User: The target is methylmalonyl-CoA epimerase from an Acidobacteriota bacterium.

Target sequence: MRIHHLGIAVESLEKAVAVFELLLGRPPDTREEVDDQKVRVASFQVGGSRIELLEASSPDSPIARFIGKRGPGIHHLTLTVDNLQTSLKELERRGVRLVDRSPRVGTGGESIAFLHPSSTANVLIELLEEHDSRKNTSYQEPTSK

Starting binder: QRRASRLAASLQSLLENHDFSSSARRYIRRELRRARRRARRGEENPRADRLAYINILQEFLFP

Folding the sequences together gives this model.
């Protein structure tokens, strides 16, 4: 299991990027706008994981509503698992509340399920099954650089 | 080529498996219809759709 990515809602992308650039010693790997959701994103690759900074591009963005209700901070966290069905069965058996009680195909085509934030300290957590579960092997390529 | 909307399927499943207030259900159904329109128009973006689902969960699974 590893962190796939962490989404962080921020009030100012400019200010947050400046801090994360200093912390990580480099600029963001990508910047993008997600117009449908009225969000600007700056992303940093950190090891095999990604940090995504999320800024509302307008006051009616869901990110602006999130910040208005909960303050800036961790918006969502995605963890990889080797076997999603097994993980969900065990979590539910141990009393973890689920949004998705069985695996489903996510919007990106991966097998995914969300945990209910009431069980995870109000952090929205997604579990994502990697189809090549032995298989962060494809990640091994950075060692050649 | 036409693709079924994965976001719409996800939102439909959410509506079927959880209780929401009437206003939350109306919002989710509206977003479901918007997602279907985007798919028919060839305007799907998996990145945007993933965020849309996450944002709906943030909106309606927290008080």
């Amino acid at each position: 299991m590893r962190i796939h990515h962490l989404g962080i809602a921020v009030e100012s992308l400019e200010k947050a990027v400046a801090v994360f650039e200093l912390l990580l010693g480099r600029p963001p790997d990508t910047r993008e706008e997600v117009d449908d959701q009225k969000v600007r994103v700056a992303s940093f690759q950190v090891g095999g994981s990604r940090i995504e900074l999320l800024e509302a591009s307008s006051p009616d963005s869901p990110i602006a509503r999130f910040i208005g209700k909960r303050g800036p901070g961790i918006h969502h966290l995605t963890l990889t698992v080797d076997n999603l069905q097994t993980s969900l069965k065990e979590l539910e058996r141990r009393g973890v509340r689920l949004v998705d009680r069985s695996p489903r195909v996510g919007t990106g085509g991966e097998s995914i399920a969300f945990l209910h934030p009431s069980s995870t300290a109000n952090v929205l957590i997604e579990l994502l099954e990697e189809h090549d579960s032995r298989k962060n092997t494809s990640y091994q390529e950075p060692t050649s650089k | 080529q036409r693709r079924a909307s994965r976001l719409a399927a996800s939102l439909q499943s959410l509506l079927e498996n959880h209780d929401f207030s009437s206003s939350a259900r109306r919002y989710i159904r509206r977003e479901l219809r918007r997602a279907r329109r985007r798919a028919r128009r060839g305007e799907e973006n998996p990145r945007a759709d993933r965020l849309a689902y996450i944002n709906i969960l943030q909106e309606f699974l927290f008080p």

Model: All structures and outcomes here are computed, not measured by experiment.

User: Binder Arg6 touches target Val105 and Thr107, and binder Leu61 touches Val99. Determine whether binding rises after Arg6Glu with Leu61Asn.

Model: No, predicted binding stays flat. Glu6 keeps only target Val105, and Asn61 grazes Arg70. Binder Leu57 and Phe62 now cover Val99, perhaps compensating.

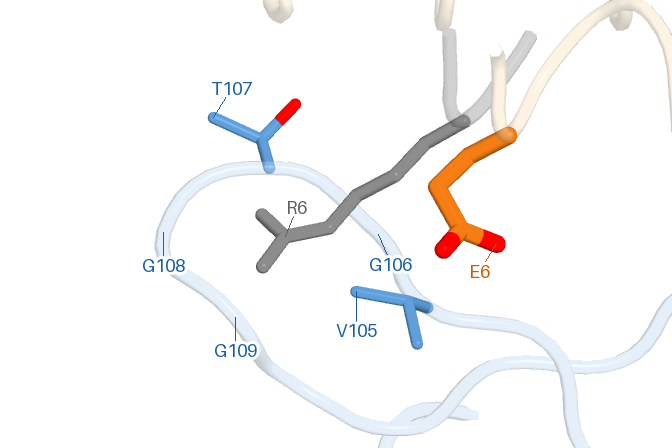
Arg6Glu near target Val105 and Thr107, with the old side chain gray, the new one orange and target residues blue. In every panel, a dashed line is a polar contact in that particular model; the text goes by what most predictions agree on, which may be fewer bonds.

User: Binder Asp49 rests against target Thr107, and Ile54 against His76 and Phe114. Does the Asp49Ile, Ile54Thr mutant bind better or worse than the starting design?

Model: Neither, it is predicted to be about the same. Ile49 keeps target Thr107, while Thr54 loses Phe114. New contacts elsewhere may offset that loss.

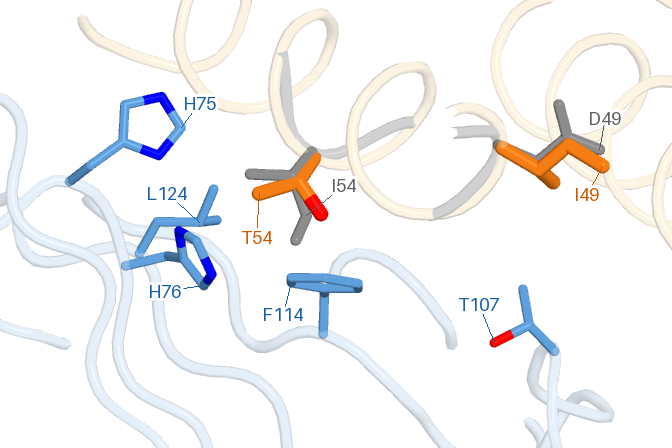
Asp49Ile and Ile54Thr with target His76, Thr107 and Phe114.

User: Binder Tyr27 grazes target Arg65, and Arg34 forms a salt bridge with Asp36. Do Tyr27Phe and Arg34Leu bring stronger binding?

Model: No, modelled binding matches the start. Neither new residue holds a steady contact, and binder Arg38 also lets go of target Asp36, suggesting those bridges are dispensable.

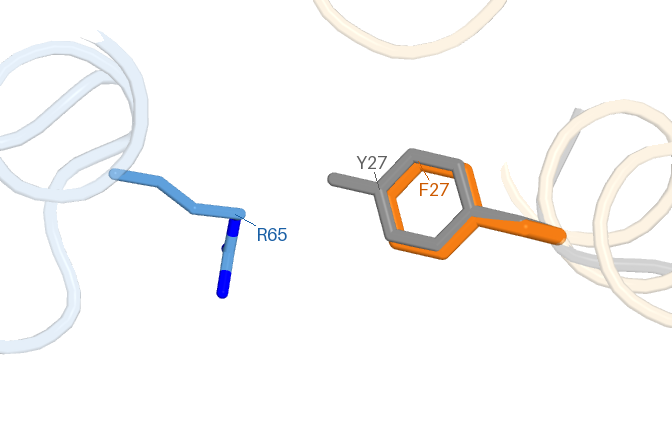
Tyr27Phe with target Arg65.

User: Binder Leu7 brushes target Thr107, and Leu51 lies against Val34. Determine whether binding rises after Leu7Ile with Leu51Ile.

Model: No, predicted binding falls. Ile7 has no steady contact, and Ile51 touches target Val34 and Gln37. Binder Ser10 and Tyr53 each lose a contact with target Arg104, so branching near the backbone may shift the helices.

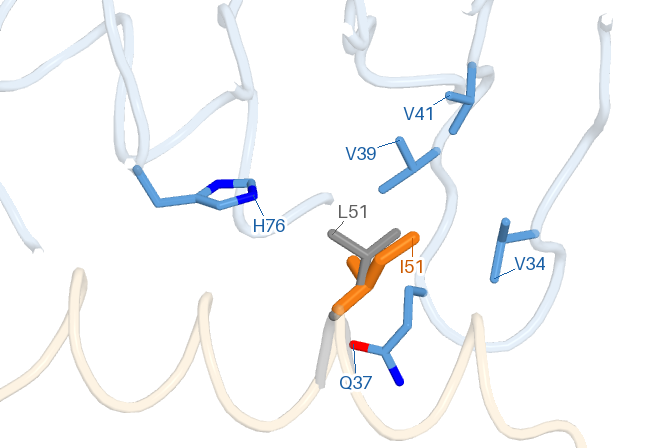
Leu51Ile with target Val34 and Gln37.

User: Binder Leu61 touches target Val99. I'm considering ordering the Leu61Thr mutant. Does it bind better or worse?

Model: Neither, the prediction is about the same. Thr61 makes a backbone hydrogen bond to target His116 and touches Pro117, while binder Leu57 takes over Val99, apparently an even trade.

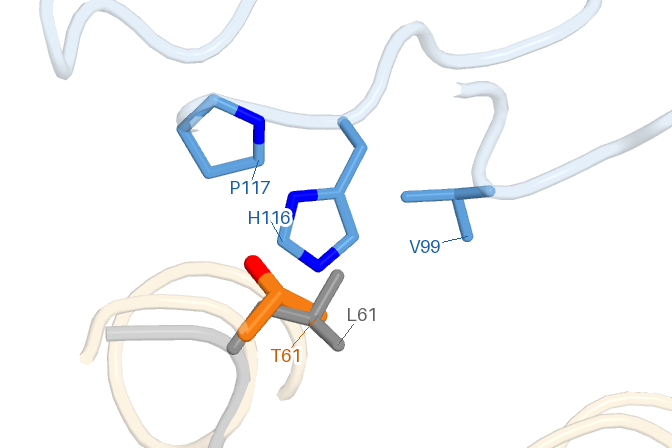
Leu61Thr with target Val99, His116 and Pro117.

User: Binder Arg38 and Arg50 form salt bridges with target Asp36 and Glu126, respectively. Do Arg38Lys and Arg50Tyr bring stronger binding?

Model: Yes, stronger binding is predicted, and both edits carry forward. Lys38 keeps its bridge. Tyr50 hydrogen-bonds to target His5, Thr78 and Glu126, lies against His5 and Glu126, and adds a backbone bond to Thr107. A ring tipped with a hydroxyl plausibly suits this polar pocket, though neither edit is tested alone.

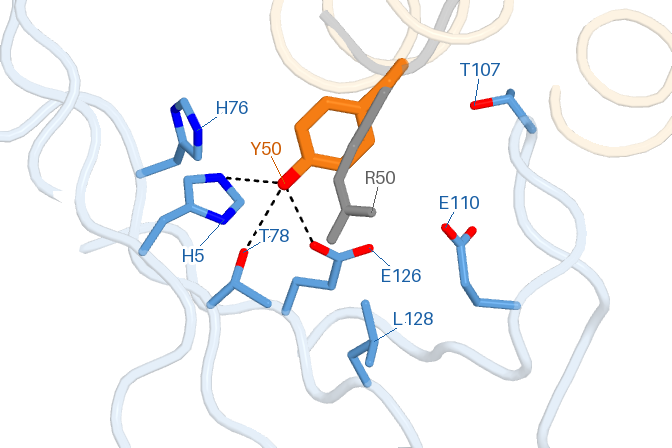
Arg50Tyr with target His5, Thr78 and Glu126.

User: Binder Lys38 pairs with target Asp36, and Phe62, in the terminal loop, touches Arg70, Pro117 and Asn122. Determine whether binding rises after Lys38Tyr with Phe62Gln.

Model: No, predicted binding falls sharply. The mutant cannot be placed reliably, so its contacts are unknown. Losing a charge and a nonpolar contact together may be responsible.

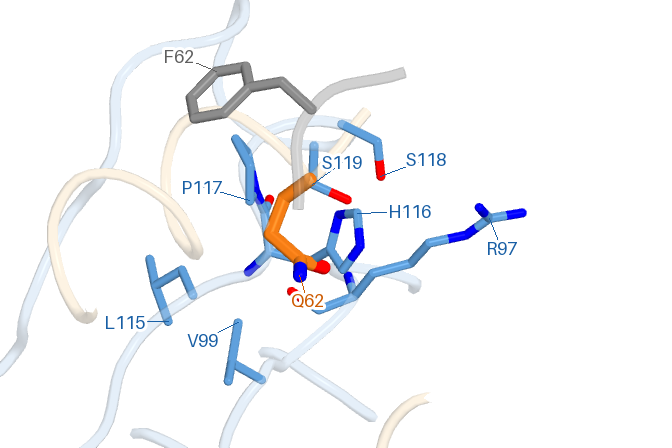
Phe62Gln laid onto the earlier design's pose, with target Val99, His116 and Pro117.

User: Binder Ala48 touches target Asp36, and Leu57 nestles against Phe114 and Leu124. Does Ala48Leu with Leu57Asp bind better or worse than the best design so far?

Model: Far worse; predicted binding drops steeply, and no trustworthy arrangement emerges. Burying a charge against a hydrophobic patch is a likely cause, although the larger Leu48 could contribute.

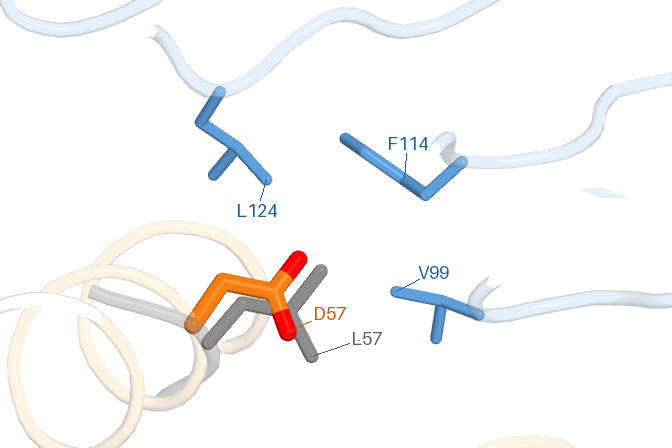
Leu57Asp laid onto the earlier design's pose, with target Val99, Phe114 and Leu124.

User: Binder Ser10 hydrogen-bonds to target Arg104, and Arg47 bridges to Glu32 and Glu52. Do Ser10Trp and Arg47Trp bring stronger binding?

Model: No, modelled binding weakens. Trp10 leans on target Arg104, while Trp47 hydrogen-bonds to Glu32 and touches Val34 and Glu52. Binder Tyr50 loses its bond to target Thr78, so the bulky rings may disturb the fit.

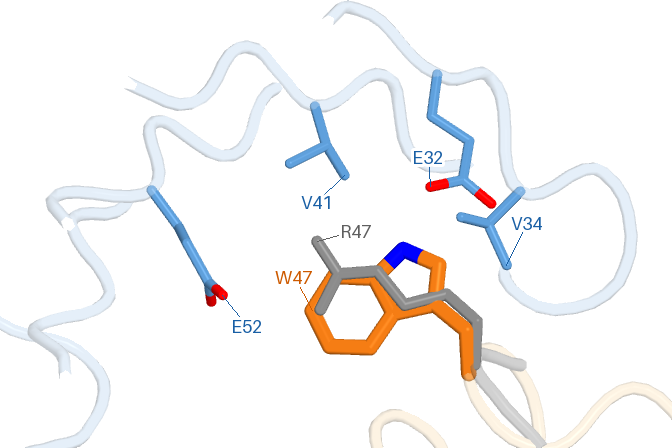
Arg47Trp with target Glu32, Val34 and Glu52.

User: Binder Ala48 touches target Asp36, and Glu59 pairs with Arg65 and Lys69. Determine whether binding rises after Ala48Trp with Glu59Gln.

Model: No, it is predicted to fall. Trp48 spreads over target Val34, Asp35 and Asp36, and Gln59 hydrogen-bonds to Arg65. The lost salt bridges may hurt, as may binder Asp49 now approaching the like-charged target Asp36.

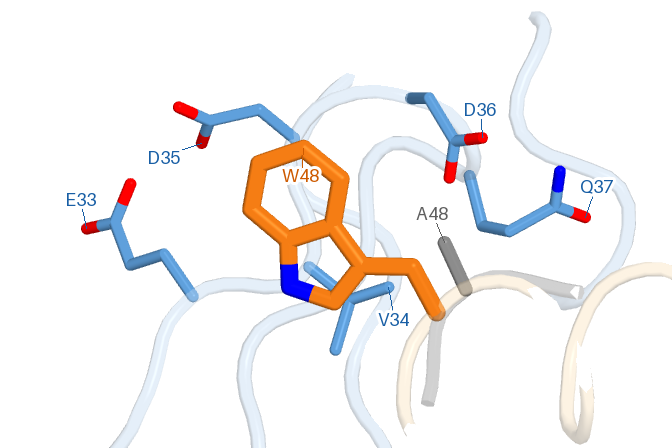
Ala48Trp with target Val34, Asp35 and Asp36.

User: Binder Phe62 touches target Arg70, Pro117 and Asn122. Does the Phe62Val mutant bind better or worse?

Model: Better; predicted binding improves, and the edit is kept. Val62 retains those partners and adds a backbone hydrogen bond to target Lys69. Binder Tyr27 and Tyr53 gain bonds to target Arg65 and Asp100, respectively. A smaller nonpolar side chain may let the binder settle more comfortably.

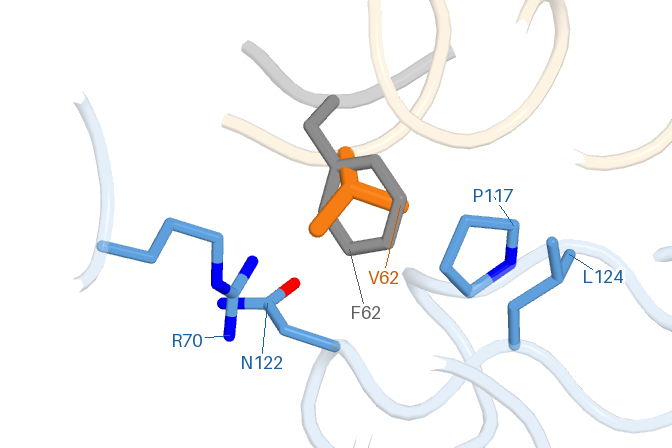
Phe62Val with target Arg70, Pro117 and Asn122.

User: Binder Arg47 bridges to target Glu32 and Glu52, while Tyr53 bonds to Asp100 and touches Arg104 and Phe114. Do Arg47Ala and Tyr53Gln bring stronger binding?

Model: No, computed binding matches the best design so far. Ala47 touches target Val34, while Gln53 hydrogen-bonds to Arg104 and meets Thr107 and Phe114. The bridges appear dispensable, unless the new contacts mask their loss.

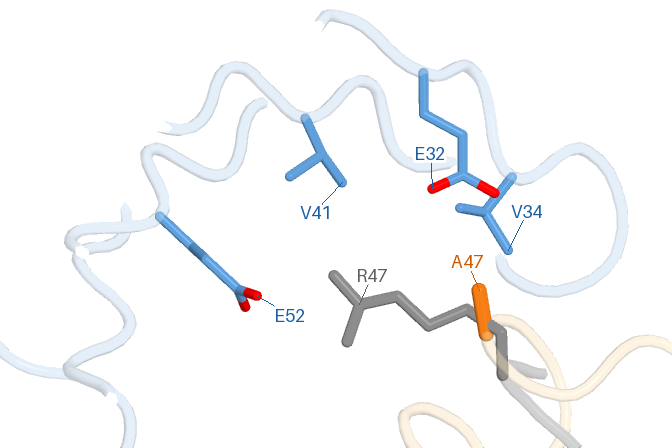
Arg47Ala with target Glu32, Val34 and Glu52.

User: Binder Asn55 hydrogen-bonds to target Gln37 and His75, and Leu57 touches Val99, Phe114 and Leu124. Determine whether binding rises after Asn55His with Leu57Phe.

Model: No, predicted binding falls sharply. His55 loses the bond to target His75, while Phe57 keeps the same partners. Crowding is possible, but the modest contact changes do not explain so large a drop.

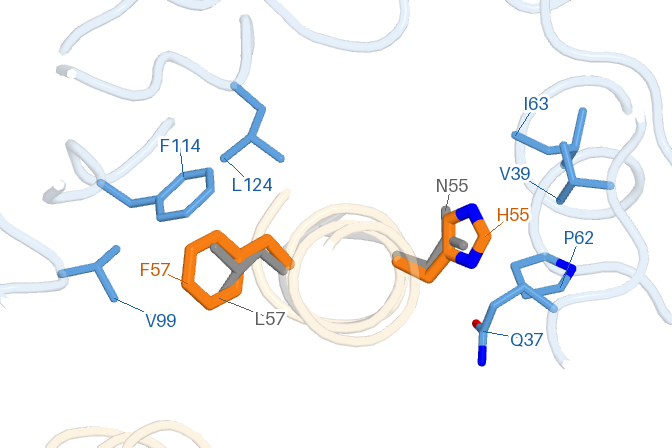
Asn55His and Leu57Phe with target Gln37, Pro62, Phe114 and Leu124.

User: Binder Leu51 touches target Val34, while Gln58 touches Phe66 and bonds to the His75 backbone. Does Leu51Ala with Gln58Asp bind better or worse?

Model: Worse; modelled binding drops. Ala51 meets target Gln37 instead, and Asp58 touches Phe66 and His75 without the hydrogen bond. Both side chains may be too short for their former roles.

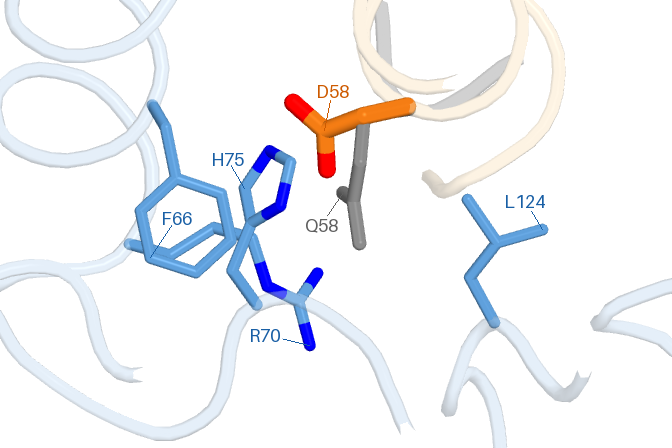
Gln58Asp with target Phe66 and His75.

User: Binder Ser10 hydrogen-bonds to target Arg104. Does Ser10Glu bring stronger binding?

Model: No, predicted binding matches the best design so far. Glu10 forms a salt bridge with target Arg104, perhaps gaining only enough to repay the cost of shedding water.

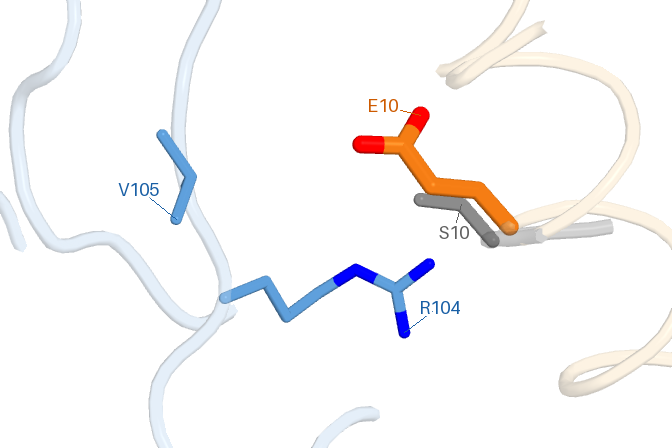
Ser10Glu with target Arg104 and Val105.

User: Binder Arg34 pairs with target Asp36, and Asp49 grazes Thr107. Determine whether binding rises after Arg34Lys with Asp49His.

Model: No, it is expected to stay flat. Lys34 preserves the bridge and His49 makes no lasting contact, so probably little of value changes.

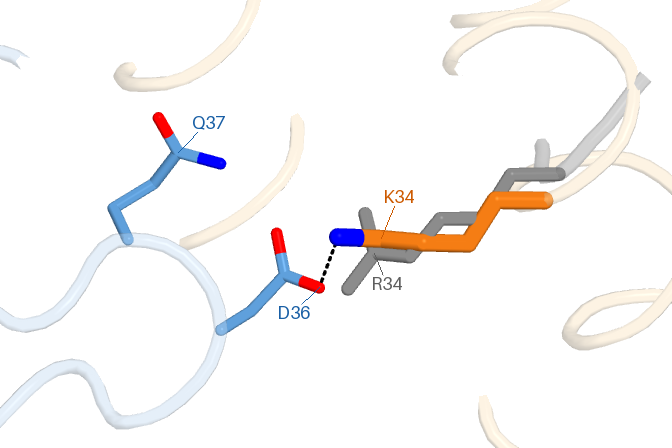
Arg34Lys with target Asp36 and Gln37.

User: Binder Ser13 has no stable target contact, and Ile54 touches target His76 and Phe114. Does Ser13Asp with Ile54Leu bind better or worse?

Model: Better; predicted binding improves, and both edits carry forward. Asp13 still lacks a partner, while Leu54 also reaches target Leu124, and binder Tyr53 gains a bond to Arg104. Leucine probably fits this hydrophobic patch better, though its effect is not isolated.

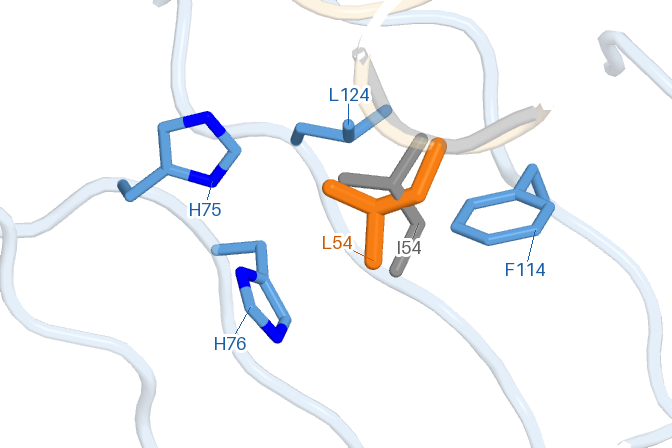
Ile54Leu with target His76, Phe114 and Leu124.

User: Binder Tyr53 hydrogen-bonds to target Asp100 and Arg104, and Gln58 to the His75 backbone. Do Tyr53Trp and Gln58Ala bring stronger binding?

Model: No, computed binding weakens. Trp53 lies against target Arg104 and Phe114, and Ala58 against Phe66 and His75. Those hydrogen bonds vanish, which likely explains the decline.

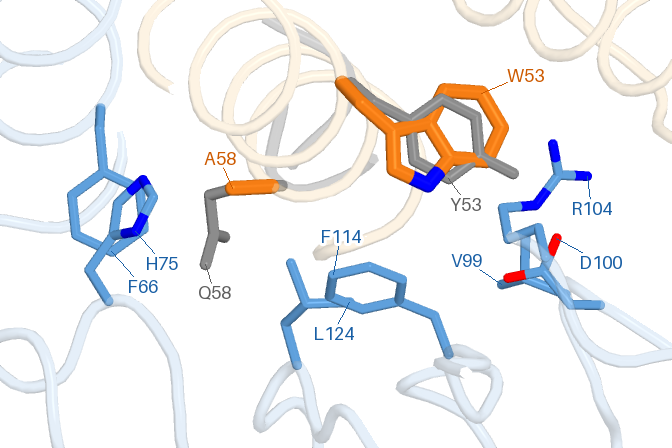
Tyr53Trp and Gln58Ala with target His75, Asp100 and Arg104.

User: Binder Arg34 pairs with target Asp36, and Leu54 touches His76, Phe114 and Leu124. Determine whether binding rises after Arg34His with Leu54His.

Model: No, predicted binding falls. His34 hydrogen-bonds to target Asp36, and His54 bonds to Glu126 but loses Leu124. Since removing binder Arg34 is tolerated in another mutant, a polar ring in the hydrophobic patch is the likelier cause.

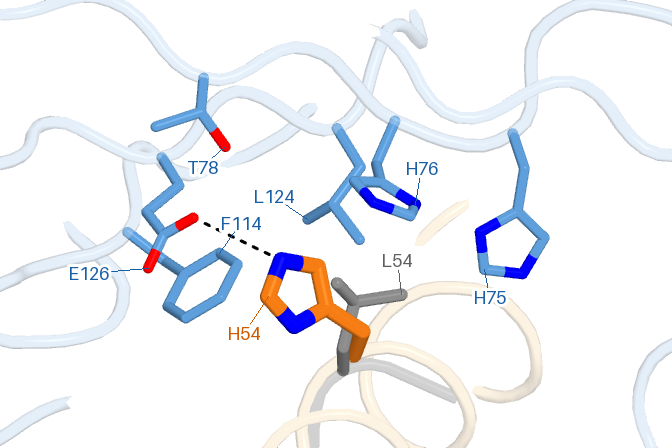
Leu54His with target Phe114, Leu124 and Glu126.

User: Which design is best overall, and what does this target want?

Model: The best carries Ser13Asp, Arg38Lys, Arg50Tyr, Ile54Leu and Phe62Val. It is predicted to bind far better than the start, with a confidently modelled interface.

Final binder: QRRASRLAASLQDLLENHDFSSSARRYIRRELRRARRKARRGEENPRADYLAYLNILQEFLVP

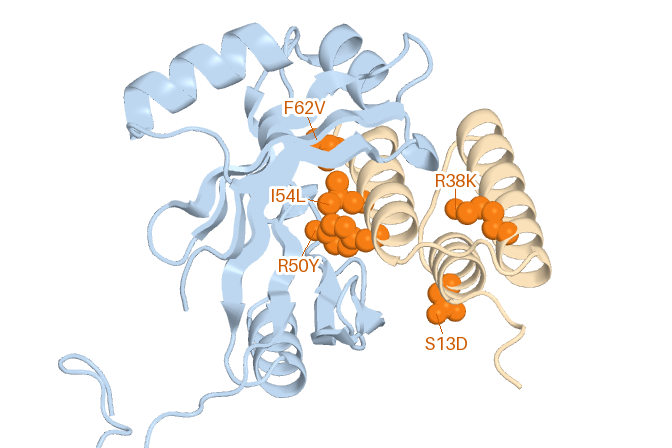
The final complex, with the target pale blue, the binder pale orange and changed side chains as orange spheres.

The predictions favor an interface carried by the binder's third helix, with leucines at 54 and 57 against target Phe114 and Leu124, and binder Leu51 against Val34. Around them, they favor hydrogen bonds from binder Tyr50 to target Glu126, Asn55 to Gln37 and His75, and Gln58 to the His75 backbone. Binder position 53 suits tyrosine or apparently glutamine, and loop position 62 suits a compact valine.

Salt bridges from binder positions 34, 38 and 47 seem to matter less. The predictions argue against charge or extra bulk at 57, histidine at 54 or 55, shorter side chains at 58, and large hydrophobic ones at 47 or 48, although each of these warnings rests on paired edits.